# An antibody Fv against a RelE/ParE family toxin

The surface this antibody covers is largely a stretch of β-strands, with exposed tyrosines and a methionine, bordered by acidic loop residues and the C-terminal tail. It belongs to a type II toxin-antitoxin system RelE/ParE family toxin from Streptomycetaceae, and the sequence may represent one domain of the protein.

Target sequence: MYALKYDATIAAVWDSLPPSVSARLSDVLASACTDPFTVTVPYGEDDGIMRMLVLDEVLVVIYLGHQTKTLHIYQIDYLG

Starting antibody: VH: QVQLQQSGSEMARPGASVKLPCKASGDDFTKYYYHWVKQRHGHGPEWIGNIYPEVDITNYAEKFKNKVTLTVDRSSRTVYMHLSRLTSEDSAVYYCTRSEGPFKFEYWGQGTSLTVSS VL: DILMTQTPLSLPVSLGDQASISCRSSQNSEDDFLGLFLEWYLQRPGQSPKLLIYKASNRASGVPDRFSGSGSGTDFTLKISRVEAEDLGIYYCFQAFTGRYTFGGGTKLEIK

Modelled complex:
Amino acid sequence: MYALKYDATIAAVWDSLPPSVSARLSDVLASACTDPFTVTVPYGEDDGIMRMLVLDEVLVVIYLGHQTKTLHIYQIDYLG
Amino acid sequence: QVQLQQSGSEMARPGASVKLPCKASGDDFTKYYYHWVKQRHGHGPEWIGNIYPEVDITNYAEKFKNKVTLTVDRSSRTVYMHLSRLTSEDSAVYYCTRSEGPFKFEYWGQGTSLTVSS
Amino acid sequence: DILMTQTPLSLPVSLGDQASISCRSSQNSEDDFLGLFLEWYLQRPGQSPKLLIYKASNRASGVPDRFSGSGSGTDFTLKISRVEAEDLGIYYCFQAFTGRYTFGGGTKLEIK
Repeated sequence: MYALKYDATIAAVWDSLPPSVSARLSDVLASACTDPFTVTVPYGEDDGIMRMLVLDEVLVVIYLGHQTKTLHIYQIDYLG
Repeated sequence: QVQLQQSGSEMARPGASVKLPCKASGDDFTKYYYHWVKQRHGHGPEWIGNIYPEVDITNYAEKFKNKVTLTVDRSSRTVYMHLSRLTSEDSAVYYCTRSEGPFKFEYWGQGTSLTVSS
Repeated sequence: DILMTQTPLSLPVSLGDQASISCRSSQNSEDDFLGLFLEWYLQRPGQSPKLLIYKASNRASGVPDRFSGSGSGTDFTLKISRVEAEDLGIYYCFQAFTGRYTFGGGTKLEIK
């Protein structure tokens, strides 16, 4: 189980999403914290660390700390 | 083949504004980040900001937030950097560069030399 | 902002020499993630910068294998095993860790 990490800038972007989009993102991030390779794709070359969550209305770039069991949100882009 | 076309030189007076184009050729225009980088003569580069044309999302370095506005014209596949209230400190080469994600600048324009003088 | 400090400022070499350029970051994450966002660029005289290395050690497309990057923590190194004339210019390290992108001050590789 990976612990979700993000800063205040990401929190502000997340809070600005429409409520239905924010809720869906929360669900997918919870799934990614349980098994990050099931719900994400590689960001660029597959290094097992930098990955993307691709939803209909949002693109999220994450990176994984495997030793610390942390999942970090790098960037959220709202596509809607 | 990806190419980023920039104007070669631009001249402006202090207090004016200028709009620098970066025209992209090649692959899907809207699926990439387009960045601008300032380089004063004899200095290292400084990242200005980027735009993601699919949805017009922009990010700016704090230093440039009140100086620069990035826009896009999708029909001409052109990104524009608007510089306002010009001073001699704005005299520099301005590069346009492209990345698939938020960084890793694989493709660069040849730069626009901006000269601000009275 | 993360400050990127390069040494040396100037590196005079003969063609065929090995060269080593250092980049030090003012900070890193608690889990040593800076390398994922650490890049090297070469700017040849009169040209735009060119990406050489990304993720601290991965060569960009078309970059010769005489270029290698390494490092962790706050200390990163670019090495050139055999300097060629086309390698002359200014090398910049770059970081994108916090979304606040910064370049180093540069290292000029020049003929002695």

All structures and binding effects described here are computed, and none is measured. Antibody residues carry H: for the heavy chain or L: for the light chain, numbered sequentially along each chain rather than by an antibody scheme. Residues without a prefix belong to the target. Each candidate is built from the running best and compared with it, beginning with the starting antibody.

## The CDR3 loops and the strand face

The first candidate combines H:p.Pro102Ile and L:p.Gly99Ala. H:Pro102, in CDR-H3, rests against Tyr43 and Tyr74, while L:Gly99, in CDR-L3, only grazes Tyr74. The candidate ranks higher and becomes the running best.

H:Ile102 lies against Tyr74 and Gln75 and makes a backbone hydrogen bond to Gln75, whereas L:Ala99 has no lasting contact. Replacing proline frees a backbone NH and relaxes the loop's geometry, which may help, although the two mutations cannot be credited separately.

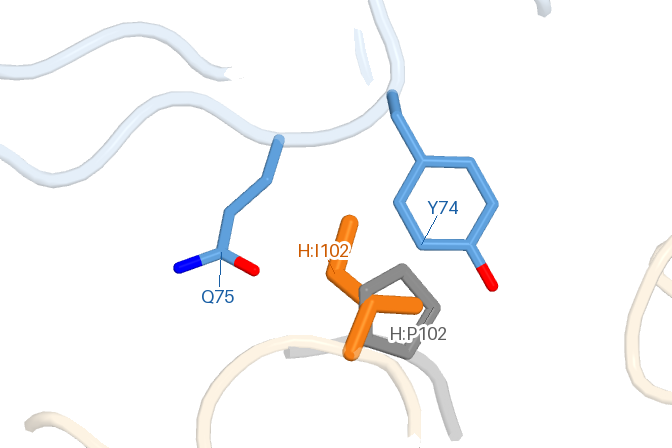
H:p.Pro102Ile beside Tyr74 and Gln75, with the old binder overlaid on the new pose, the old side chain gray, the new one orange and target residues blue. Throughout, dashed lines are the polar contacts of just the one model drawn; the text goes by what most predictions agree on, which may be fewer bonds.

Next come L:p.Phe33Asp and L:p.Ala99Met. L:Phe33, in CDR-L1, covers a patch formed by Tyr63, Leu64, Gly65 and His72, while L:Ala99 has no regular partner. This candidate ranks far lower and is set aside.

No reliable binding pose emerges, so new contacts cannot be read. One plausible cause is that aspartate brings a charge, costly to strip of water, to a patch that had an aromatic cover. The methionine may also contribute.

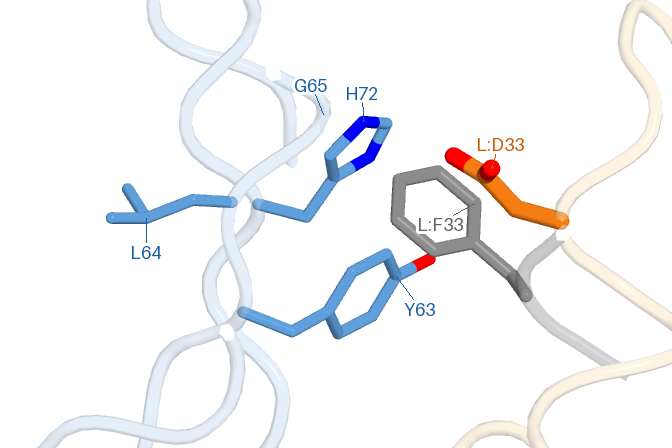
L:p.Phe33Asp with Tyr63, Leu64, Gly65 and His72.

## The heavy chain and the C-terminal strand

H:p.Glu54Asn is paired with H:p.Lys104Ala. H:Glu54, in CDR-H2, brushes Tyr78, and H:Lys104, in CDR-H3, makes no persistent contact. Together they are predicted to stabilize the complex greatly, and both are carried forward.

H:Asn54 forms a hydrogen bond to the Tyr78 backbone, while H:Ala104 stays clear of the target. Elsewhere, H:Tyr33 gains a hydrogen bond to the Ile76 backbone, and H:Ile102 reaches Val61. A neutral hydrogen-bond donor probably suits this region, near acidic Asp77, better than a carboxylate does. Losing the lysine could also matter by changing how CDR-H3 sits.

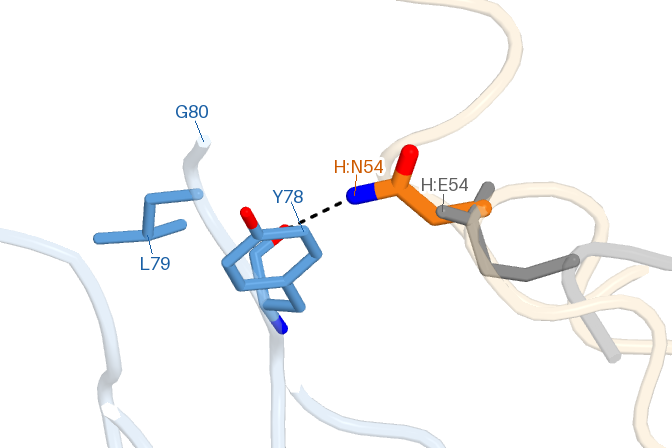
H:p.Glu54Asn with Tyr78, Leu79 and Gly80.

## CDR-L1 and the edges of the site

L:p.Phe33Asp appears again, now with L:p.Tyr101Thr. The phenylalanine still covers the Tyr63 patch, and L:Tyr101 makes only glancing contact with Tyr74. The result is a much poorer predicted binder.

Its placement on the target is uncertain. The mutation shared with the earlier aspartate candidate is the natural suspect, though neither pairing isolates it.

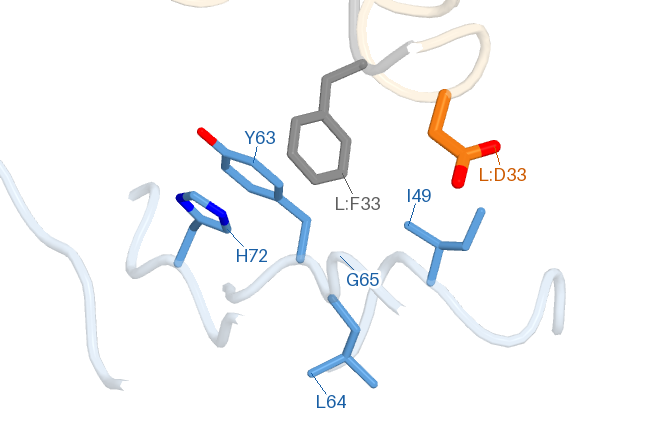
L:p.Phe33Asp, overlaid on the earlier design's pose, with Ile49, Tyr63, Leu64, Gly65 and His72.

The following candidate carries H:p.Ile57Leu and L:p.Phe33Ile. In the running best, H:Ile57 leans on Ala12 and Val13 of a target helix, and L:Phe33 occupies its usual patch. The pair is far inferior by the score.

The model finds no dependable arrangement for the complex. Both mutations preserve hydrophobicity, so shape is the likelier issue: isoleucine lacks a flat ring, and leucine branches at a different carbon from isoleucine. Either change could be responsible.

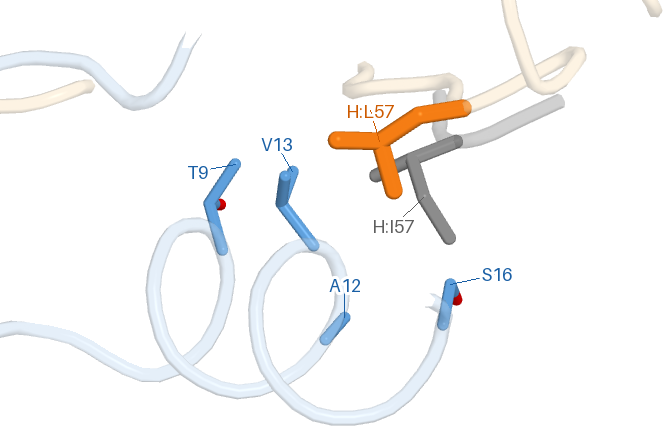
H:p.Ile57Leu, overlaid on the earlier design's pose, with Thr9, Ala12, Val13 and Ser16.

L:p.Phe33Gly, on its own, removes the side chain that spans Tyr63, Leu64, Gly65 and His72. It is predicted to destabilize the complex severely.

The glycine holds no stable contact, and the antibody shifts. H:Tyr33 and H:Tyr52 lose their hydrogen bonds to the backbones of Ile76 and Tyr78, and H:Val55 leaves Ser16. Since one light-chain mutation disturbs heavy-chain contacts, the ring seems to help position the whole Fv, although glycine's flexibility may add to the effect.

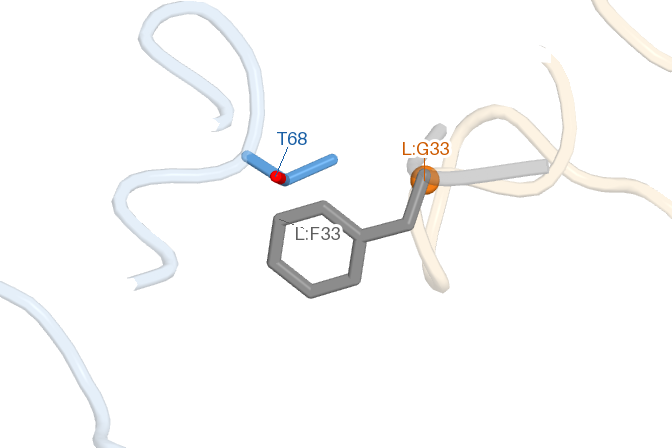
L:p.Phe33Gly near Thr68, with the old binder overlaid on the new pose.

H:p.Lys31Leu and L:p.Glu30Leu alter opposite edges of the site, where H:Lys31 lies along Leu79 and L:Glu30 meets Thr68. This candidate ranks far below the running best.

It yields no trustworthy pose. Charged side chains at a rim can make contact through their carbon stems while their tips stay hydrated. Leucine cannot do both, which may explain the result at one position or both.

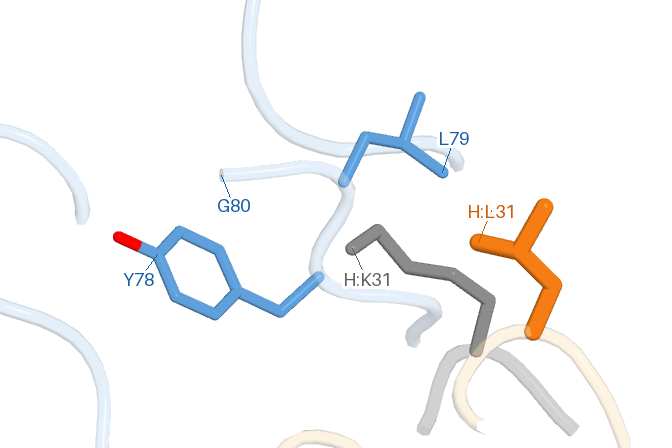
H:p.Lys31Leu, overlaid on the earlier design's pose, with Tyr78, Leu79 and Gly80.

L:p.Phe33Val puts a small, branched hydrophobic residue in place of the ring over the Tyr63 patch. By the score, it is markedly inferior.

The prediction does not settle on a bound arrangement. With no second mutation involved, this suggests that hydrophobicity alone is insufficient here, and that the patch needs the reach and flat face of phenylalanine.

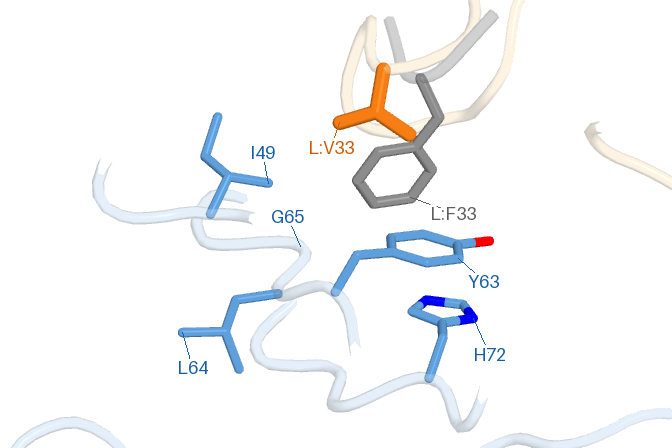
L:p.Phe33Val with Ile49, Tyr63, Leu64, Gly65 and His72.

## Aromatic residues across the strand face

One candidate joins H:p.Tyr33Phe to L:p.Leu36Phe. H:Tyr33 sits against Gln75 and hydrogen-bonds to the Ile76 backbone, while L:Leu36 contacts Met50. The combination is a poorer predicted binder and is not kept.

The antibody moves, placing H:Phe33 against Tyr43 and Gly44 and L:Phe36 against Ile49. H:Tyr52 finds Tyr43 and the Gly44 backbone, and H:Ile57 finds Leu59. However, H:Tyr52 and H:Asn54 both give up their bonds to the Tyr78 backbone, and H:Val55 loses Ser16. Removing the tyrosine hydroxyl may release the C-terminal strand, or the bulkier light-chain residue may push the Fv aside.

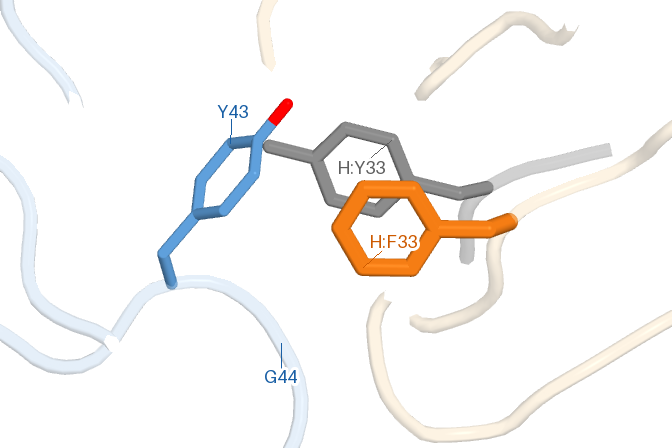
H:p.Tyr33Phe beside Tyr43 and Gly44, with the old binder overlaid on the new pose.

L:p.Phe33Trp and L:p.Phe37Gly enlarge one CDR-L1 ring and remove another. L:Phe33 covers the Tyr63 patch, and L:Phe37 nestles against Met50, Tyr63 and Tyr74. The ranking drops steeply.

L:Trp33 takes over the former partners of L:Phe37, while L:Gly37 has none. In the shifted pose, H:Tyr33 trades Gln75 and Ile76 for Tyr43, H:Tyr52 loses its bond to Tyr78, and H:Val55 and H:Ile57 move to Leu79 and Asp77, respectively. One large ring apparently cannot replace two separately placed rings. How tryptophan would fare with L:Phe37 intact remains unknown.

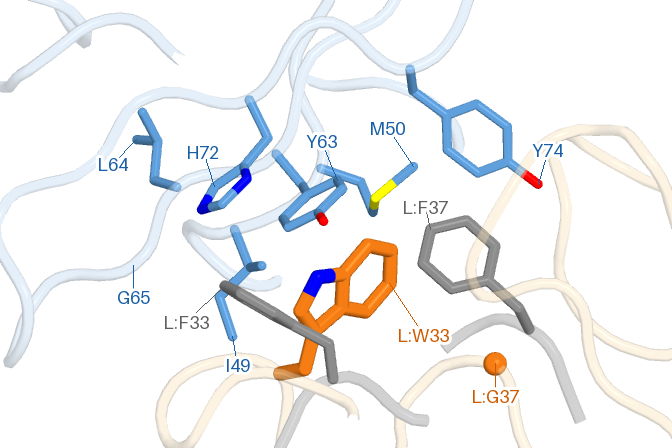
L:p.Phe33Trp and L:p.Phe37Gly with Ile49, Met50, Tyr63, Leu64, Gly65, His72 and Tyr74.

H:p.Lys31Ile accompanies L:p.Phe33Ile, changing the lysine beside Leu79 and the ring over the Tyr63 patch. These mutations are predicted to destabilize the complex substantially.

No convincing pose is obtained. Given the valine result, losing the ring could be explanation enough, so little can be concluded about H:Ile31.

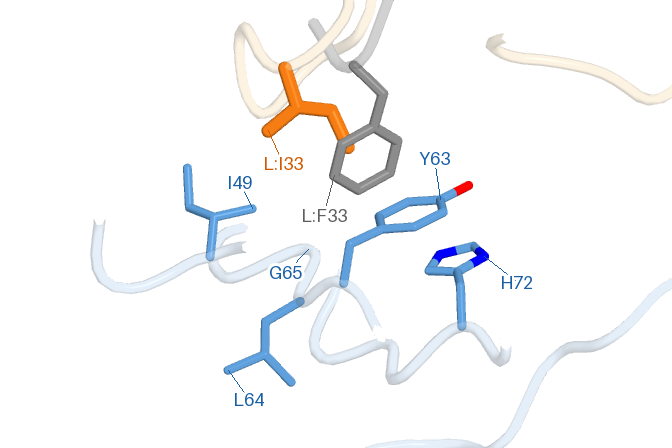
L:p.Phe33Ile with Ile49, Tyr63, Leu64, Gly65 and His72.

H:p.Phe103Leu acts alone in CDR-H3. This phenylalanine lies against Met50 and Tyr74 in the starting antibody, but only skims Tyr43 in the running best. The candidate is superior by the score and becomes the new running best.

H:Leu103 makes no sustained contact with the target, so its contacts do not explain the gain. Perhaps a smaller side chain lets the loop settle more easily.

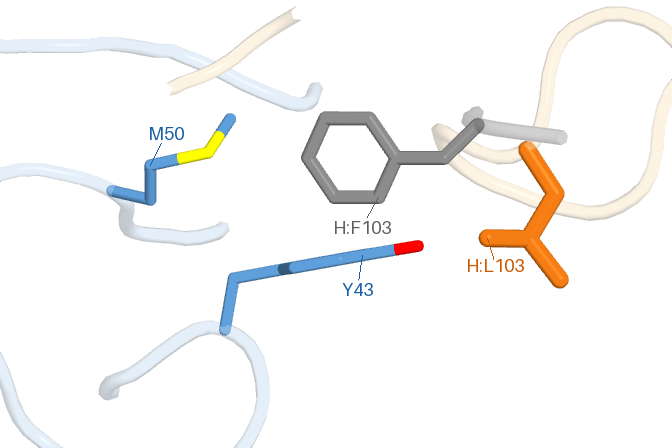
H:p.Phe103Leu with Tyr43 and Met50.

H:p.Lys31Arg is then tried with L:p.Phe37Leu. H:Lys31 now hydrogen-bonds to the backbones of Leu79 and Gly80 as well as resting on Leu79. L:Phe37 remains against Met50, Tyr63 and Tyr74. Predicted binding is much poorer.

The complex cannot be modelled with confidence. Arginine preserves charge but changes hydrogen-bond geometry, and leucine preserves hydrophobicity but gives up aromatic contact with the tyrosines. Either could matter, even though both mutations look conservative.

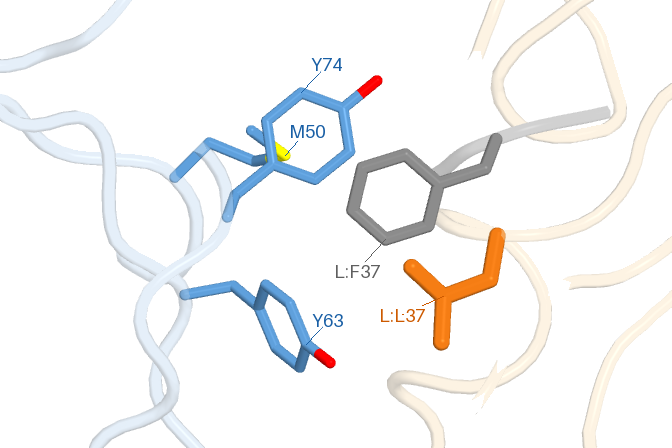
L:p.Phe37Leu with Met50, Tyr63 and Tyr74.

## The loop around Gln67

L:p.Asp31Arg reverses a charge in CDR-L1. L:Asp31 fits against Gly65, Gln67 and Thr68, hydrogen-bonding to the backbones of His66, Gln67 and Thr68 and to the Thr68 side chain. The mutation sends the candidate far lower in the ranking.

The antibody no longer has a well-defined position. A short carboxylate is well suited to accepting hydrogen bonds from backbone NH groups gathered in a turn. Arginine is long and donates hydrogen bonds, so it probably cannot fill that role.

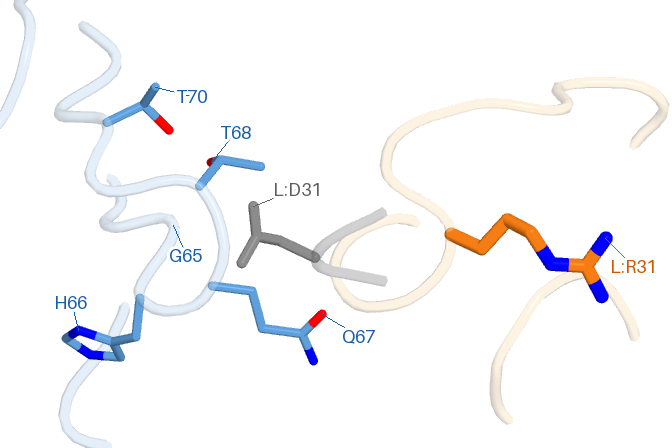
L:p.Asp31Arg, overlaid on the earlier design's pose, with Gly65, His66, Gln67, Thr68 and Thr70.

## CDR-H2, the tail and the helix

H:p.Asn54Lys replaces the asparagine that bonds to the Tyr78 backbone. The candidate ranks about level with the running best, which retains asparagine.

H:Lys54 lies along Tyr78 and hydrogen-bonds to the Gly80 backbone, but H:Lys31 loses its packing and hydrogen bond with Leu79. Gains and losses appear to cancel. This position seems to accept either a neutral or a positive donor.

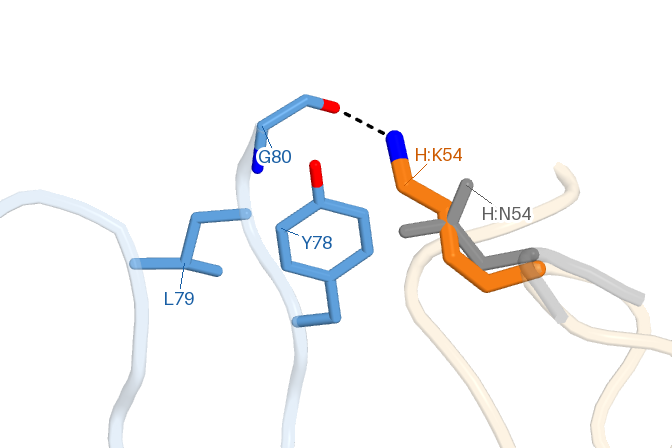
H:p.Asn54Lys with Tyr78, Leu79 and Gly80.

H:p.Tyr52Glu comes with L:p.Phe97Leu. H:Tyr52 touches Val13 and hydrogen-bonds to the Tyr78 backbone, whereas L:Phe97 is only at the fringe of Tyr63. This design is a far poorer predicted binder.

H:Glu52 ends up close to the similarly charged Asp77, and L:Leu97 just brushes Tyr63 and Tyr74. H:Lys31 also loses its hold on Leu79, and L:Asp31 its bond to the His66 backbone. Repulsion and the loss of the tyrosine's contacts are the likeliest causes, although the light-chain mutation cannot be excluded.

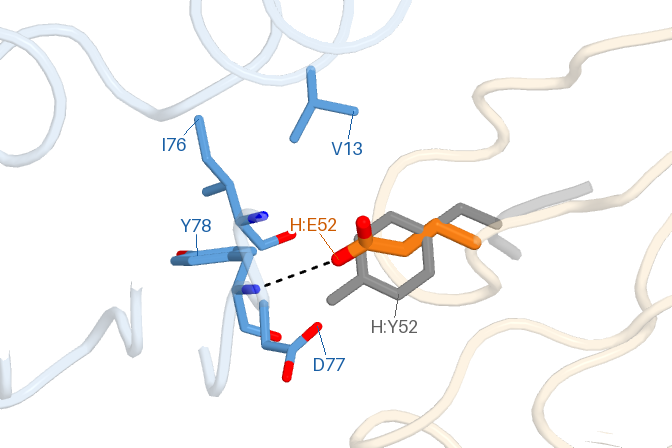
H:p.Tyr52Glu with Val13, Ile76, Asp77 and Tyr78.

H:p.Asn59Ser is combined with H:p.Ile102Met. H:Asn59 both touches and hydrogen-bonds to Thr9. H:Ile102 by now contacts Tyr43, Met50 and Tyr74, with a backbone hydrogen bond to Tyr43. The candidate ranks lower and is not adopted.

H:Ser59 scarcely reaches Thr9, and H:Met102 keeps only its packing against Tyr43. H:Asn54 gains contact with Tyr78, apparently too little to compensate. Serine may be too short, and flexible methionine may fill the space less well than branched isoleucine.

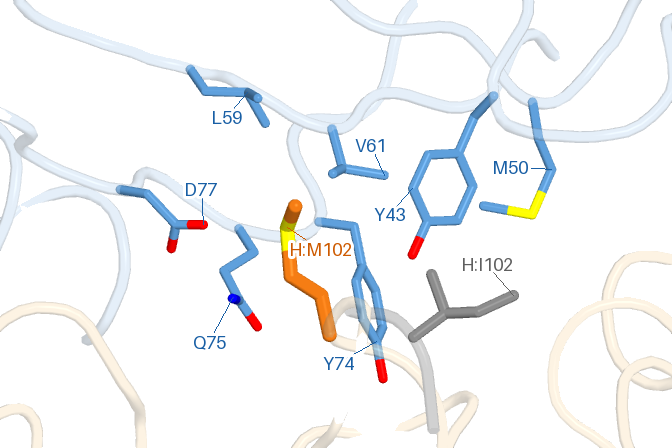
H:p.Ile102Met with Tyr43, Met50, Leu59, Val61, Tyr74, Gln75 and Asp77.

## The complete interface

The best design overall carries H:p.Glu54Asn, H:p.Pro102Ile, H:p.Phe103Leu, H:p.Lys104Ala and L:p.Gly99Ala. It ranks far higher than the starting antibody, and its interface is predicted with confidence.

Final sequence: VH: QVQLQQSGSEMARPGASVKLPCKASGDDFTKYYYHWVKQRHGHGPEWIGNIYPNVDITNYAEKFKNKVTLTVDRSSRTVYMHLSRLTSEDSAVYYCTRSEGILAFEYWGQGTSLTVSS VL: DILMTQTPLSLPVSLGDQASISCRSSQNSEDDFLGLFLEWYLQRPGQSPKLLIYKASNRASGVPDRFSGSGSGTDFTLKISRVEAEDLGIYYCFQAFTARYTFGGGTKLEIK

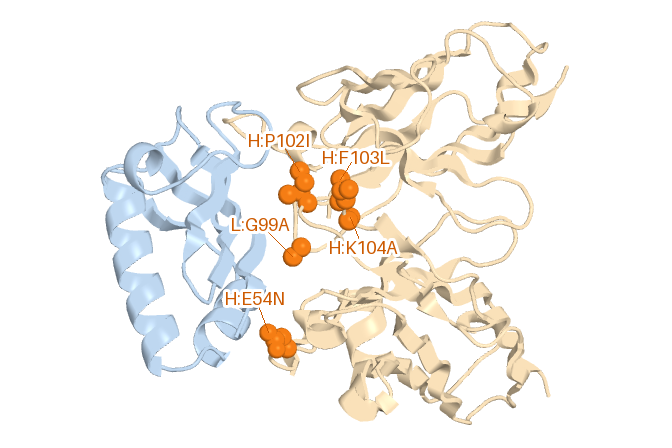
The whole final complex, with the target pale blue, the binder pale orange and side chains that differ from the start shown as orange spheres.

On the strand face, the predictions favor a broad hydrophobic cover. L:Phe33 spans Tyr63, Leu64, Gly65 and His72, while L:Leu36, L:Phe37 and H:Ile102 cover Met50 and its neighboring tyrosines. The clearest evidence concerns L:Phe33, where valine or glycine alone causes a large predicted loss. At H:103, which contributes little direct contact, leucine is preferred to phenylalanine.

Around that center, the predictions favor polar groups matched to exposed backbone. L:Asp31 engages the loop from His66 to Thr68. H:Tyr33, H:Tyr52, H:Lys31 and a donor at H:54, either asparagine or lysine, engage the stretch from Ile76 to Gly80. H:Val55, H:Ile57 and H:Asn59 meet the helix, and L:Lys55 forms a salt bridge with Asp47, though these roles are not tested individually.

The predictions argue against shrinking the CDR-L1 rings or reversing the charge of L:Asp31. More tentatively, because the evidence comes from paired mutations, they disfavor acidic residues near Asp77, loss of the H:Tyr33 hydroxyl, and hydrophobic replacements for the charged residues at the rim.